# Tuning an antibody against a Sporichthya ATP-binding protein

The target is an ATP-binding protein from Sporichthya, possibly a single domain of it.

Target sequence: MKPRRPAAPRSFVSPFDRPPEVAAEPEVYELGDRVSHDSYGIGTVYALENGAAVTVDFSSGDKRRFTLPCAKLCRL

Starting antibody Fv: VH: QVQLVESGGGVVQPGRSLRLSCAASGFTISSYIMHWVRQAPGKGLEWVAVMWLNGDNKDYVDSVKGRFTISRDNSKNTLYLQMNRLRAEDTAVYYCARERMVPLGPRGIGGQYHIDVWGQGTTVTVSS VL: DIQMTQSPSSLSASVGDRVTITCRASQGVDNFLGWYQQKPGKAPKRLIYAASNLDSGVPSRFSGSGSGTEFTLTISSVQPEDFVTYYCLQNQITPYTFGGGTKVEIK

Predicted starting complex, target first:
Amino acid sequence: MKPRRPAAPRSFVSPFDRPPEVAAEPEVYELGDRVSHDSYGIGTVYALENGAAVTVDFSSGDKRRFTLPCAKLCRL
Amino acid sequence: QVQLVESGGGVVQPGRSLRLSCAASGFTISSYIMHWVRQAPGKGLEWVAVMWLNGDNKDYVDSVKGRFTISRDNSKNTLYLQMNRLRAEDTAVYYCARERMVPLGPRGIGGQYHIDVWGQGTTVTVSS
Amino acid sequence: DIQMTQSPSSLSASVGDRVTITCRASQGVDNFLGWYQQKPGKAPKRLIYAASNLDSGVPSRFSGSGSGTEFTLTISSVQPEDFVTYYCLQNQITPYTFGGGTKVEIK
């Protein structure tokens, strides 16, 4: 799935309350983080590989590796 | 140069234990993902276990879960495989292997880890 | 678990022949696939990483292609030292799995 974060909530604020530009910010993952992958659903970060890759433990029991940055993967 | 040397193999009876060692030289073992891979006589390669960079994270092939434990001693730069309750089907040459990231493409962001260094293997025979 | 179906299990070739070995994954593994060569009595040696990238020092007659579920190792003109066994390995999903191997024999 692709729950892009919606535009940031308007804190009441400023004429700069435009929809947030969706930049592909690199996620910084930590062990135990809950994550979502567009194709594989929700999982938990199982292993970190010095910022180069992450292994995610999905509810199926599959531990799948992704190189970073990974646009289809985000922290929840 | 980078080298892995396995030891600790032997002939044991079913139900017994062995601990394999894999001494690393030319690199720091805790900076790499490490594996055990085995090959039964006349058979193909079978992946056995991985130790991730955080040494608390490990995974195993189903047939050895609960019986085998991968570990390392960073002060000795050595990887181990503790093998308990050995069975005849565990008979194999056991290799340790190093996995390192290899950058992909000119935009170089990311890369993939692939096994690049293997030891010479140590033979475990489980027979009555 | 990912099954890696490697074919053929053996083949015969003459020096100079083009040899093609395939691996099929039971589900997609992106390009997390390596090819390894193993001479009798020796540890395996990496040939190809990330499906298609030739390892340093490996002769250019070796090439890899494919992604997802279908992968191919090609030896464009097999040499006497190439009559050995080859394995693919997927390393995206644990347990990591090897193909069953392909023994390339002379003749």

Every structure and outcome here comes from a computational model, so the effects are plausible predictions that no experiment has checked. Antibody residues are marked HC (heavy chain) or LC (light chain) and numbered sequentially along each chain; unmarked residues are the target's.

## Round 1

What happens with HC E99→L and LC I93→L? The glutamate forms a salt bridge with target R65, and the isoleucine rests against D62 and R64.

The pair is predicted to be damaging, so the starting design remains the baseline, the best so far. LC L93 keeps its neighbors and adds K63, but HC L99 makes no lasting contact. The lost salt bridge is the likelier cause.

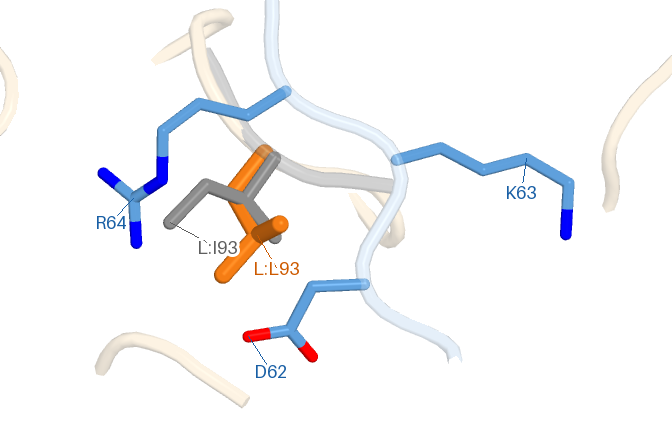
LC I93→L beside target D62, K63 and R64, with the old side chain gray, the new one orange and target residues blue. In every panel, a dashed line is a polar contact in that particular model; only those that persist from model to model count as bonds in the text.

## Round 2

How do HC N54→Y and HC I109→F fare? The asparagine lies against L31, while the isoleucine has no steady partner.

They are predicted to be tolerated, and the baseline stays. HC Y54 meets L48 and hydrogen-bonds to N50, and HC F109 grazes L68 and P69. HC W52 and HC L53 lose some packing, which may cancel those gains.

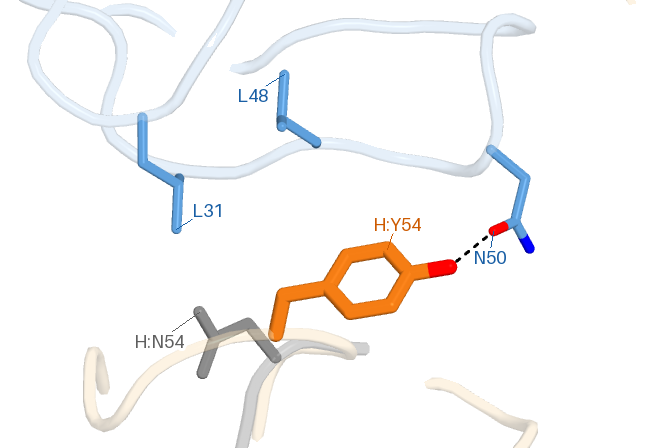
HC N54→Y with target L31, L48 and N50.

## Round 3

What about HC N54→R, again at the L31 contact, with LC I93→F, next to D62 and R64?

The result is computed to be neutral, and neither replacement is kept. Both new side chains retain the old partners, suggesting that these positions have room for something larger.

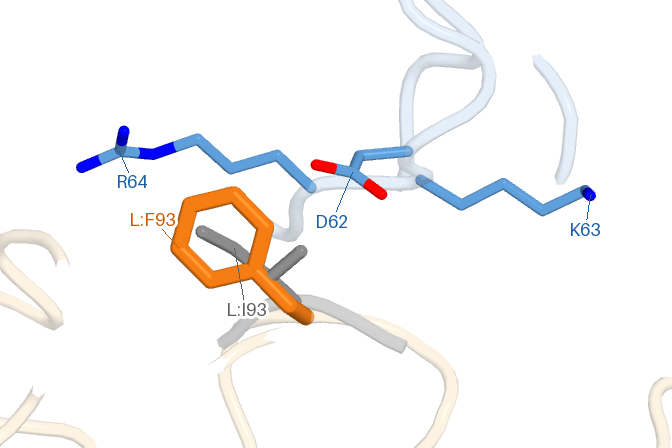
LC I93→F with target D62, K63 and R64.

## Round 4

What does LC Q92→D do alone? The glutamine lies along R64 and R65, hydrogen-bonding to the former and to the backbone of the latter.

It is predicted to be severely damaging and is dropped. The model cannot place the antibody reliably. An acid near arginines sounds attractive, but aspartate is shorter and has no side-chain hydrogen-bond donor, so it probably cannot reproduce glutamine's network.

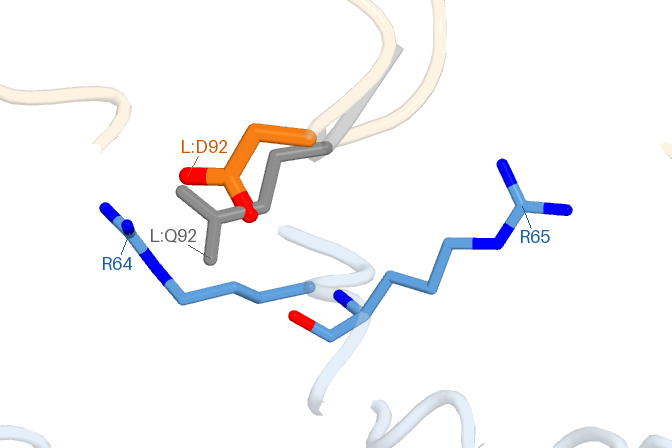
LC Q92→D, overlaid on the baseline pose, with target R64 and R65.

## Round 5

What follows from HC W52→R plus LC Q92→F? The tryptophan covers Y46, A47, E49 and T55, and the glutamine holds R64 and R65.

This combination is computed to be strongly unfavorable, leaving the baseline unchanged. No dependable binding geometry emerges. Phenylalanine lacks glutamine's polar tip, and arginine puts a charge where a broad ring sat, so either could be responsible.

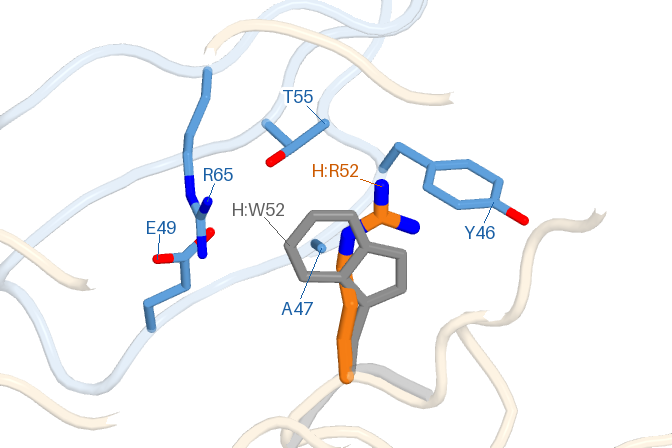
HC W52→R, overlaid on the baseline pose, with target Y46, A47, E49, T55 and R65.

## Round 6

How does the design respond to HC L53→Y, HC N57→I and LC Q92→G? The leucine touches E49 and N50, the asparagine bonds to the Y46 backbone, and the glutamine engages R64 and R65.

The trio is predicted to be damaging and is set aside. Its placement is uncertain, so new contacts cannot be read. Removing the hydrogen-bonding side chains of HC N57 and LC Q92 is a plausible cause.

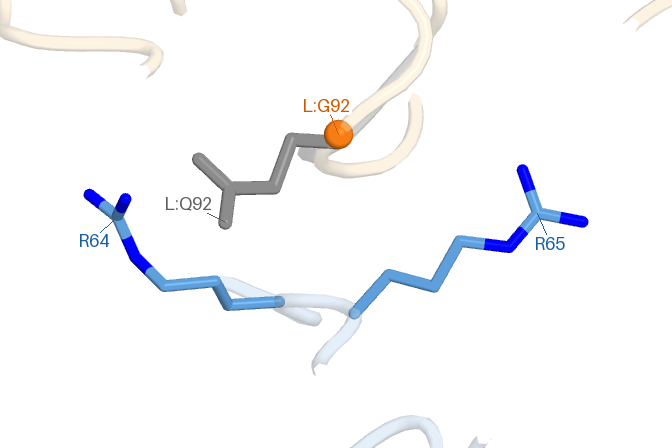
LC Q92→G, overlaid on the baseline pose, with target R64 and R65.

## Round 7

What comes of HC Y113→L, where the tyrosine leans on E49 and R65?

This replacement is predicted to be advantageous and enters the baseline. Leucine still touches R65 but no longer reaches E49. A smaller side chain may fit more comfortably here, though the contacts alone do not explain the gain.

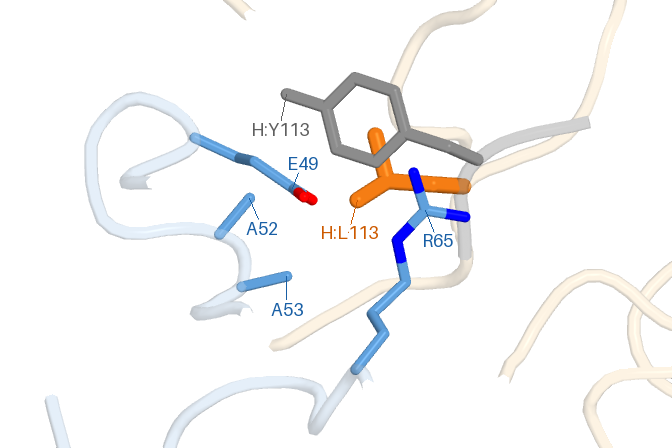
HC Y113→L with target E49, A52, A53 and R65.

## Round 8

What is the effect of HC D59→M with HC G111→S? The aspartate forms a salt bridge with K63, and the glycine just brushes T67.

The pair is computed to be highly unfavorable and is discarded. HC M59 settles against Y46 and K63, while HC S111 grazes A52 and T67. Nonpolar packing seems a poor substitute for pairing with the lysine's charge, although the serine may contribute.

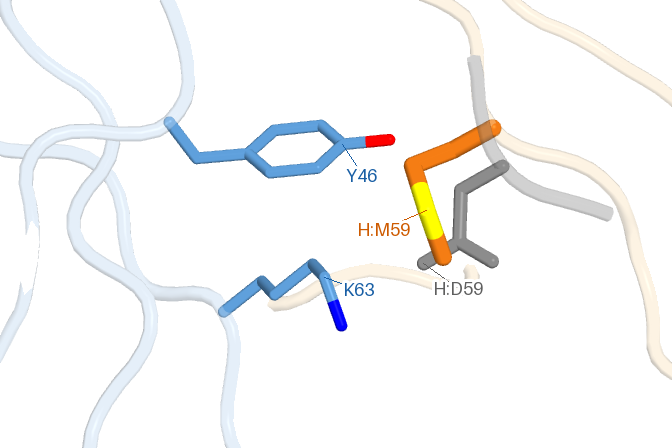
HC D59→M with target Y46 and K63.

## Round 9

Where do HC E99→Y and LC I93→E lead? The glutamate pairs with R65, and the isoleucine sits against D62 and R64.

Together they are predicted to be very damaging, so the baseline holds. HC Y99 scarcely reaches R65, and LC E93 bridges to R64 but lies close to the negative D62. The antibody shifts and loses packing around E49. Both the missing R65 bridge and repulsion from D62 could matter.

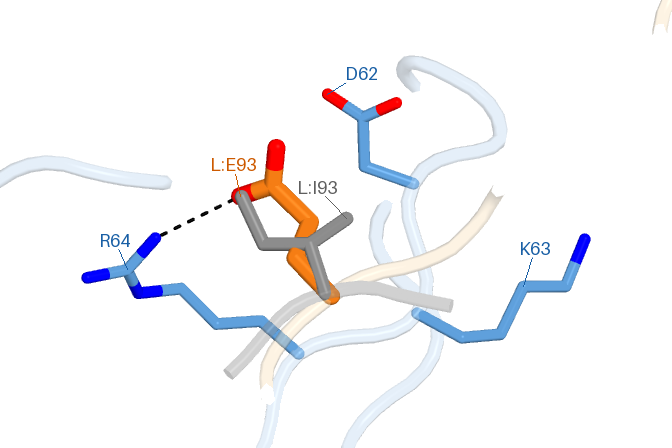
LC I93→E with target D62, K63 and R64.

## Round 10

What do HC M101→Q and LC G28→N change? The methionine contacts A52, and the glycine's backbone hydrogen-bonds to R64.

The outcome is computed to be favorable, and both join the baseline. LC N28 preserves the backbone bond and adds a hydrogen bond to Y40, while HC Q101 lightly touches E49 and A52. The benefit could come from the new bond, a more polar neighbor for E49, or both.

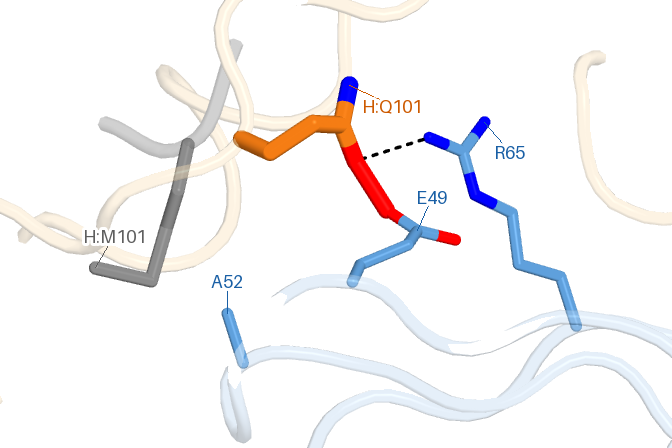
HC M101→Q with target E49, A52 and R65.

## Round 11

How about HC I109→P, HC G111→I and LC N91→D? Neither HC residue has a steady contact in this baseline, and the asparagine's backbone bonds to R65.

The set is predicted to be advantageous, and all three carry forward. LC D91 keeps the backbone bond and adds a salt bridge to R65. HC P109 and HC I111 only skim the target, but between them HC G110 gains a backbone-to-backbone hydrogen bond with L68. Charge pairing and a better-seated loop may both help, even though HC E99 now lies near the like-charged E49.

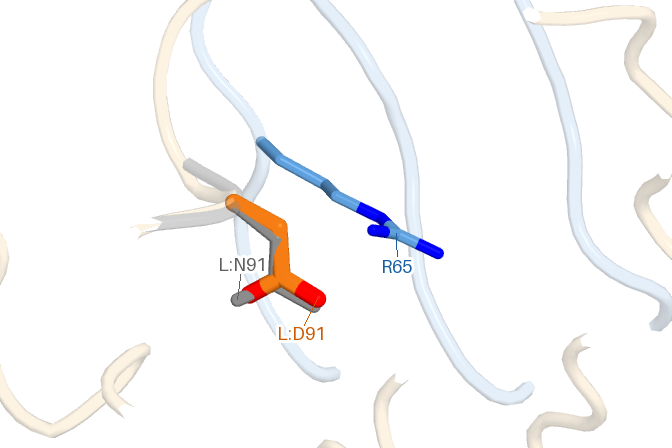
LC N91→D with target R65.

## Round 12

What happens under HC N57→A, HC D59→Q and HC V102→K? The original residues respectively bond to the Y46 backbone, pair with K63 and graze A52.

These are predicted to be heavily damaging, and none is kept. HC A57 and HC Q59 still touch their partners, without the hydrogen bond or salt bridge, and HC K102 finds no stable contact. The antibody moves, losing its bonds to L68 and Y40. As in round 8, losing the acid opposite K63 is a suspect, though it is not isolated.

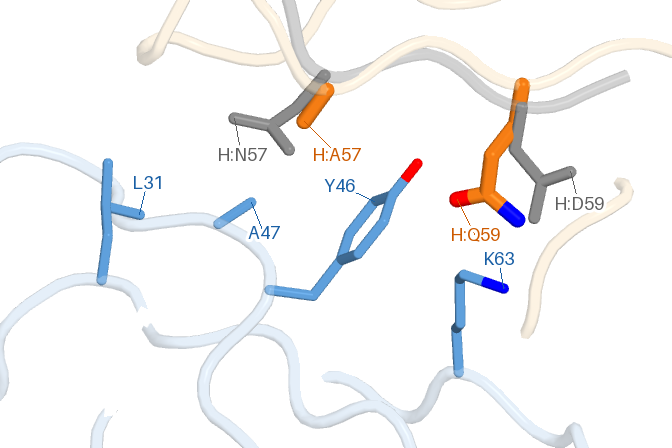
HC N57→A and HC D59→Q with target L31, Y46, A47 and K63.

## Round 13

What does LC N28→Y do, given that the asparagine bonds to Y40 and, through its backbone, to R64?

Tyrosine is predicted to be tolerated, with no gain, so asparagine stays. The backbone bond survives, while the Y40 bond and the bond from LC Q27 to R64 disappear. Neither therefore looks essential, which cautions against crediting round 10 to the Y40 contact alone.

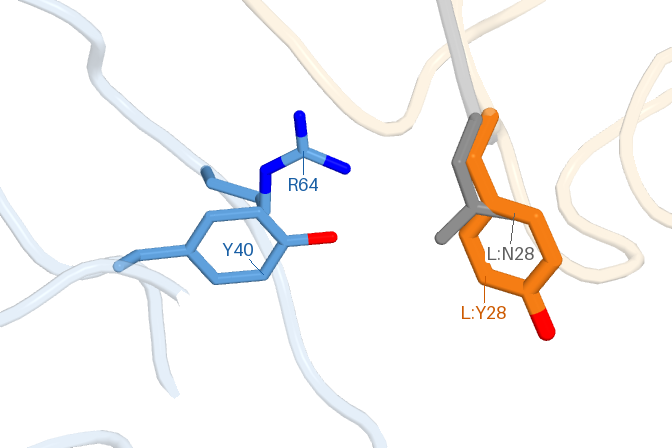
LC N28→Y with target Y40 and R64.

## Round 14

How do HC E99→H, HC P109→S and LC Y96→S play out? The glutamate bridges to R65 near E49, the proline skims T67, L68 and P69, and the tyrosine brushes R65.

The variant is computed to be unfavorable and is left behind. HC H99 offers R65 only a hydrogen bond, HC S109 grazes L68 and P69, and LC S96 loses touch. HC G110 also gives up its L68 bond. These losses probably outweigh any relief from removing a negative charge near E49.

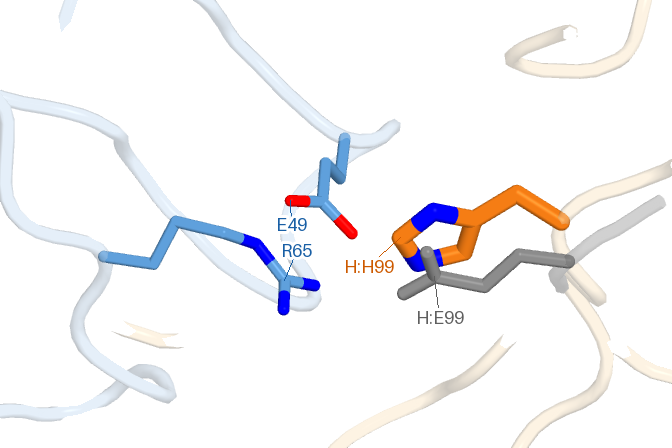
HC E99→H with target E49 and R65.

## Round 15

What results from HC W52→M with HC G108→S? The tryptophan spans Y46, A47, E49 and T55, while the glycine just reaches P69.

The pair is predicted to be tolerated, without displacing the baseline. HC M52 keeps A47 and E49, HC S108 has no steady partner, and LC Y96 now rests on R65. A sizable hydrophobic side chain may be enough at HC 52.

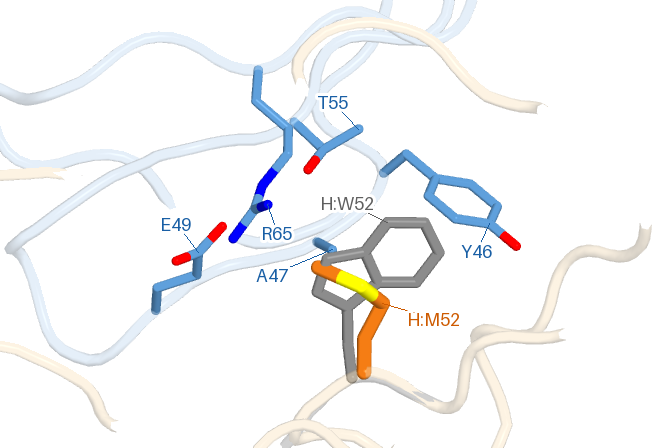
HC W52→M with target Y46, A47, E49, T55 and R65.

## Round 16

What about HC Q101→W and LC I93→Q? The glutamine currently lies against E49, and the isoleucine against D62 and R64.

This pairing is computed to be strongly unfavorable and is not adopted. HC W101 covers E49, A52 and A53, and LC Q93 adds a hydrogen bond to R64. LC Q27 and LC N28 lose their bonds to R64 and Y40, but round 13 absorbs the same losses, so the contacts leave this large drop unexplained.

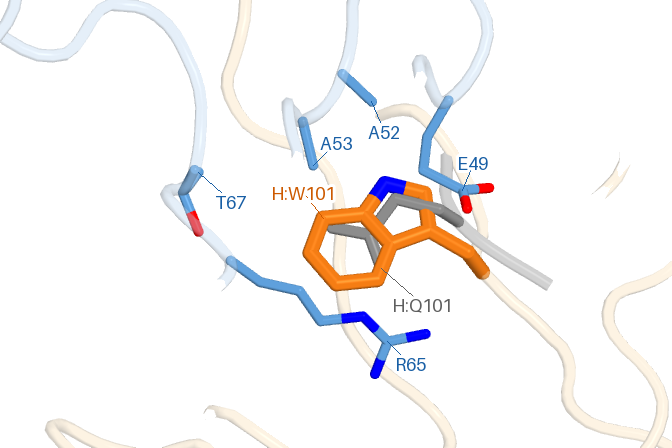
HC Q101→W with target E49, A52, A53, R65 and T67.

## Round 17

What comes of HC W52→N, LC I93→E and LC T94→E? The tryptophan covers the patch around A47, the isoleucine touches D62 and R64, and the threonine pairs backbone to backbone with K63.

The combination is predicted to be severely damaging, and the baseline stands. The model settles on no trustworthy arrangement. Lost hydrophobic bulk at HC 52 and added negative charge near D62 are both reasonable suspects.

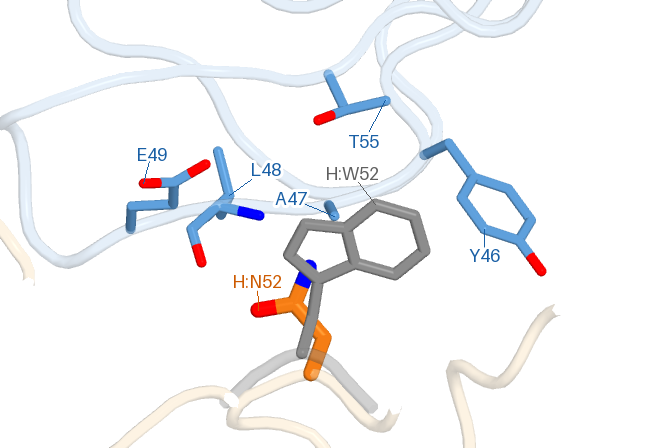
HC W52→N, overlaid on the baseline pose, with target Y46, A47, L48, E49 and T55.

## What the target wants from a binder

The best design is the round 11 baseline, carrying HC M101→Q, HC I109→P, HC G111→I, HC Y113→L, LC G28→N and LC N91→D. It is computed to be far more favorable than the start, with a confidently modeled interface.

Final sequence: VH: QVQLVESGGGVVQPGRSLRLSCAASGFTISSYIMHWVRQAPGKGLEWVAVMWLNGDNKDYVDSVKGRFTISRDNSKNTLYLQMNRLRAEDTAVYYCARERQVPLGPRGPGIQLHIDVWGQGTTVTVSS VL: DIQMTQSPSSLSASVGDRVTITCRASQNVDNFLGWYQQKPGKAPKRLIYAASNLDSGVPSRFSGSGSGTEFTLTISSVQPEDFVTYYCLQDQITPYTFGGGTKVEIK

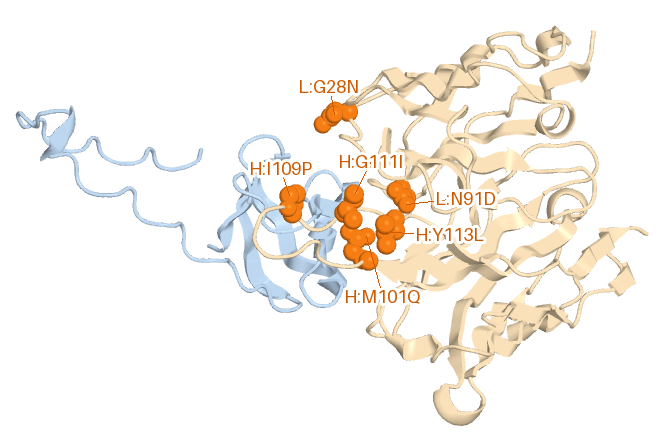
The final complex, with the target pale blue, the binder pale orange and side chains that differ from the start as orange spheres.

The predictions favor well-placed acids facing the target's basic K63–R65 strand: HC D59 for K63, and HC E99 and LC D91 for R65. They also favor glutamine at LC 92, which joins the backbone of LC T94 in hydrogen-bonding along that strand.

On the neighboring Y46–E49 surface, the model prefers a large hydrophobic residue at HC 52, tryptophan or methionine, with HC N57 bonding to the Y46 backbone. Leucine over tyrosine at HC 113 is the only gain traced to a single replacement. Proline at HC 109 and isoleucine at HC 111 may help HC G110 meet the L68 backbone, while HC 54 and LC 28 appear more permissive.

The predictions argue against removing the acids at HC 59 or HC 99, and against polar residues at HC 52 or LC 93, although that evidence comes from combined replacements. They also discourage adding acids simply because arginines are near: aspartate belongs to a favorable set at LC 91, yet is predicted to be severely damaging one position along, at LC 92.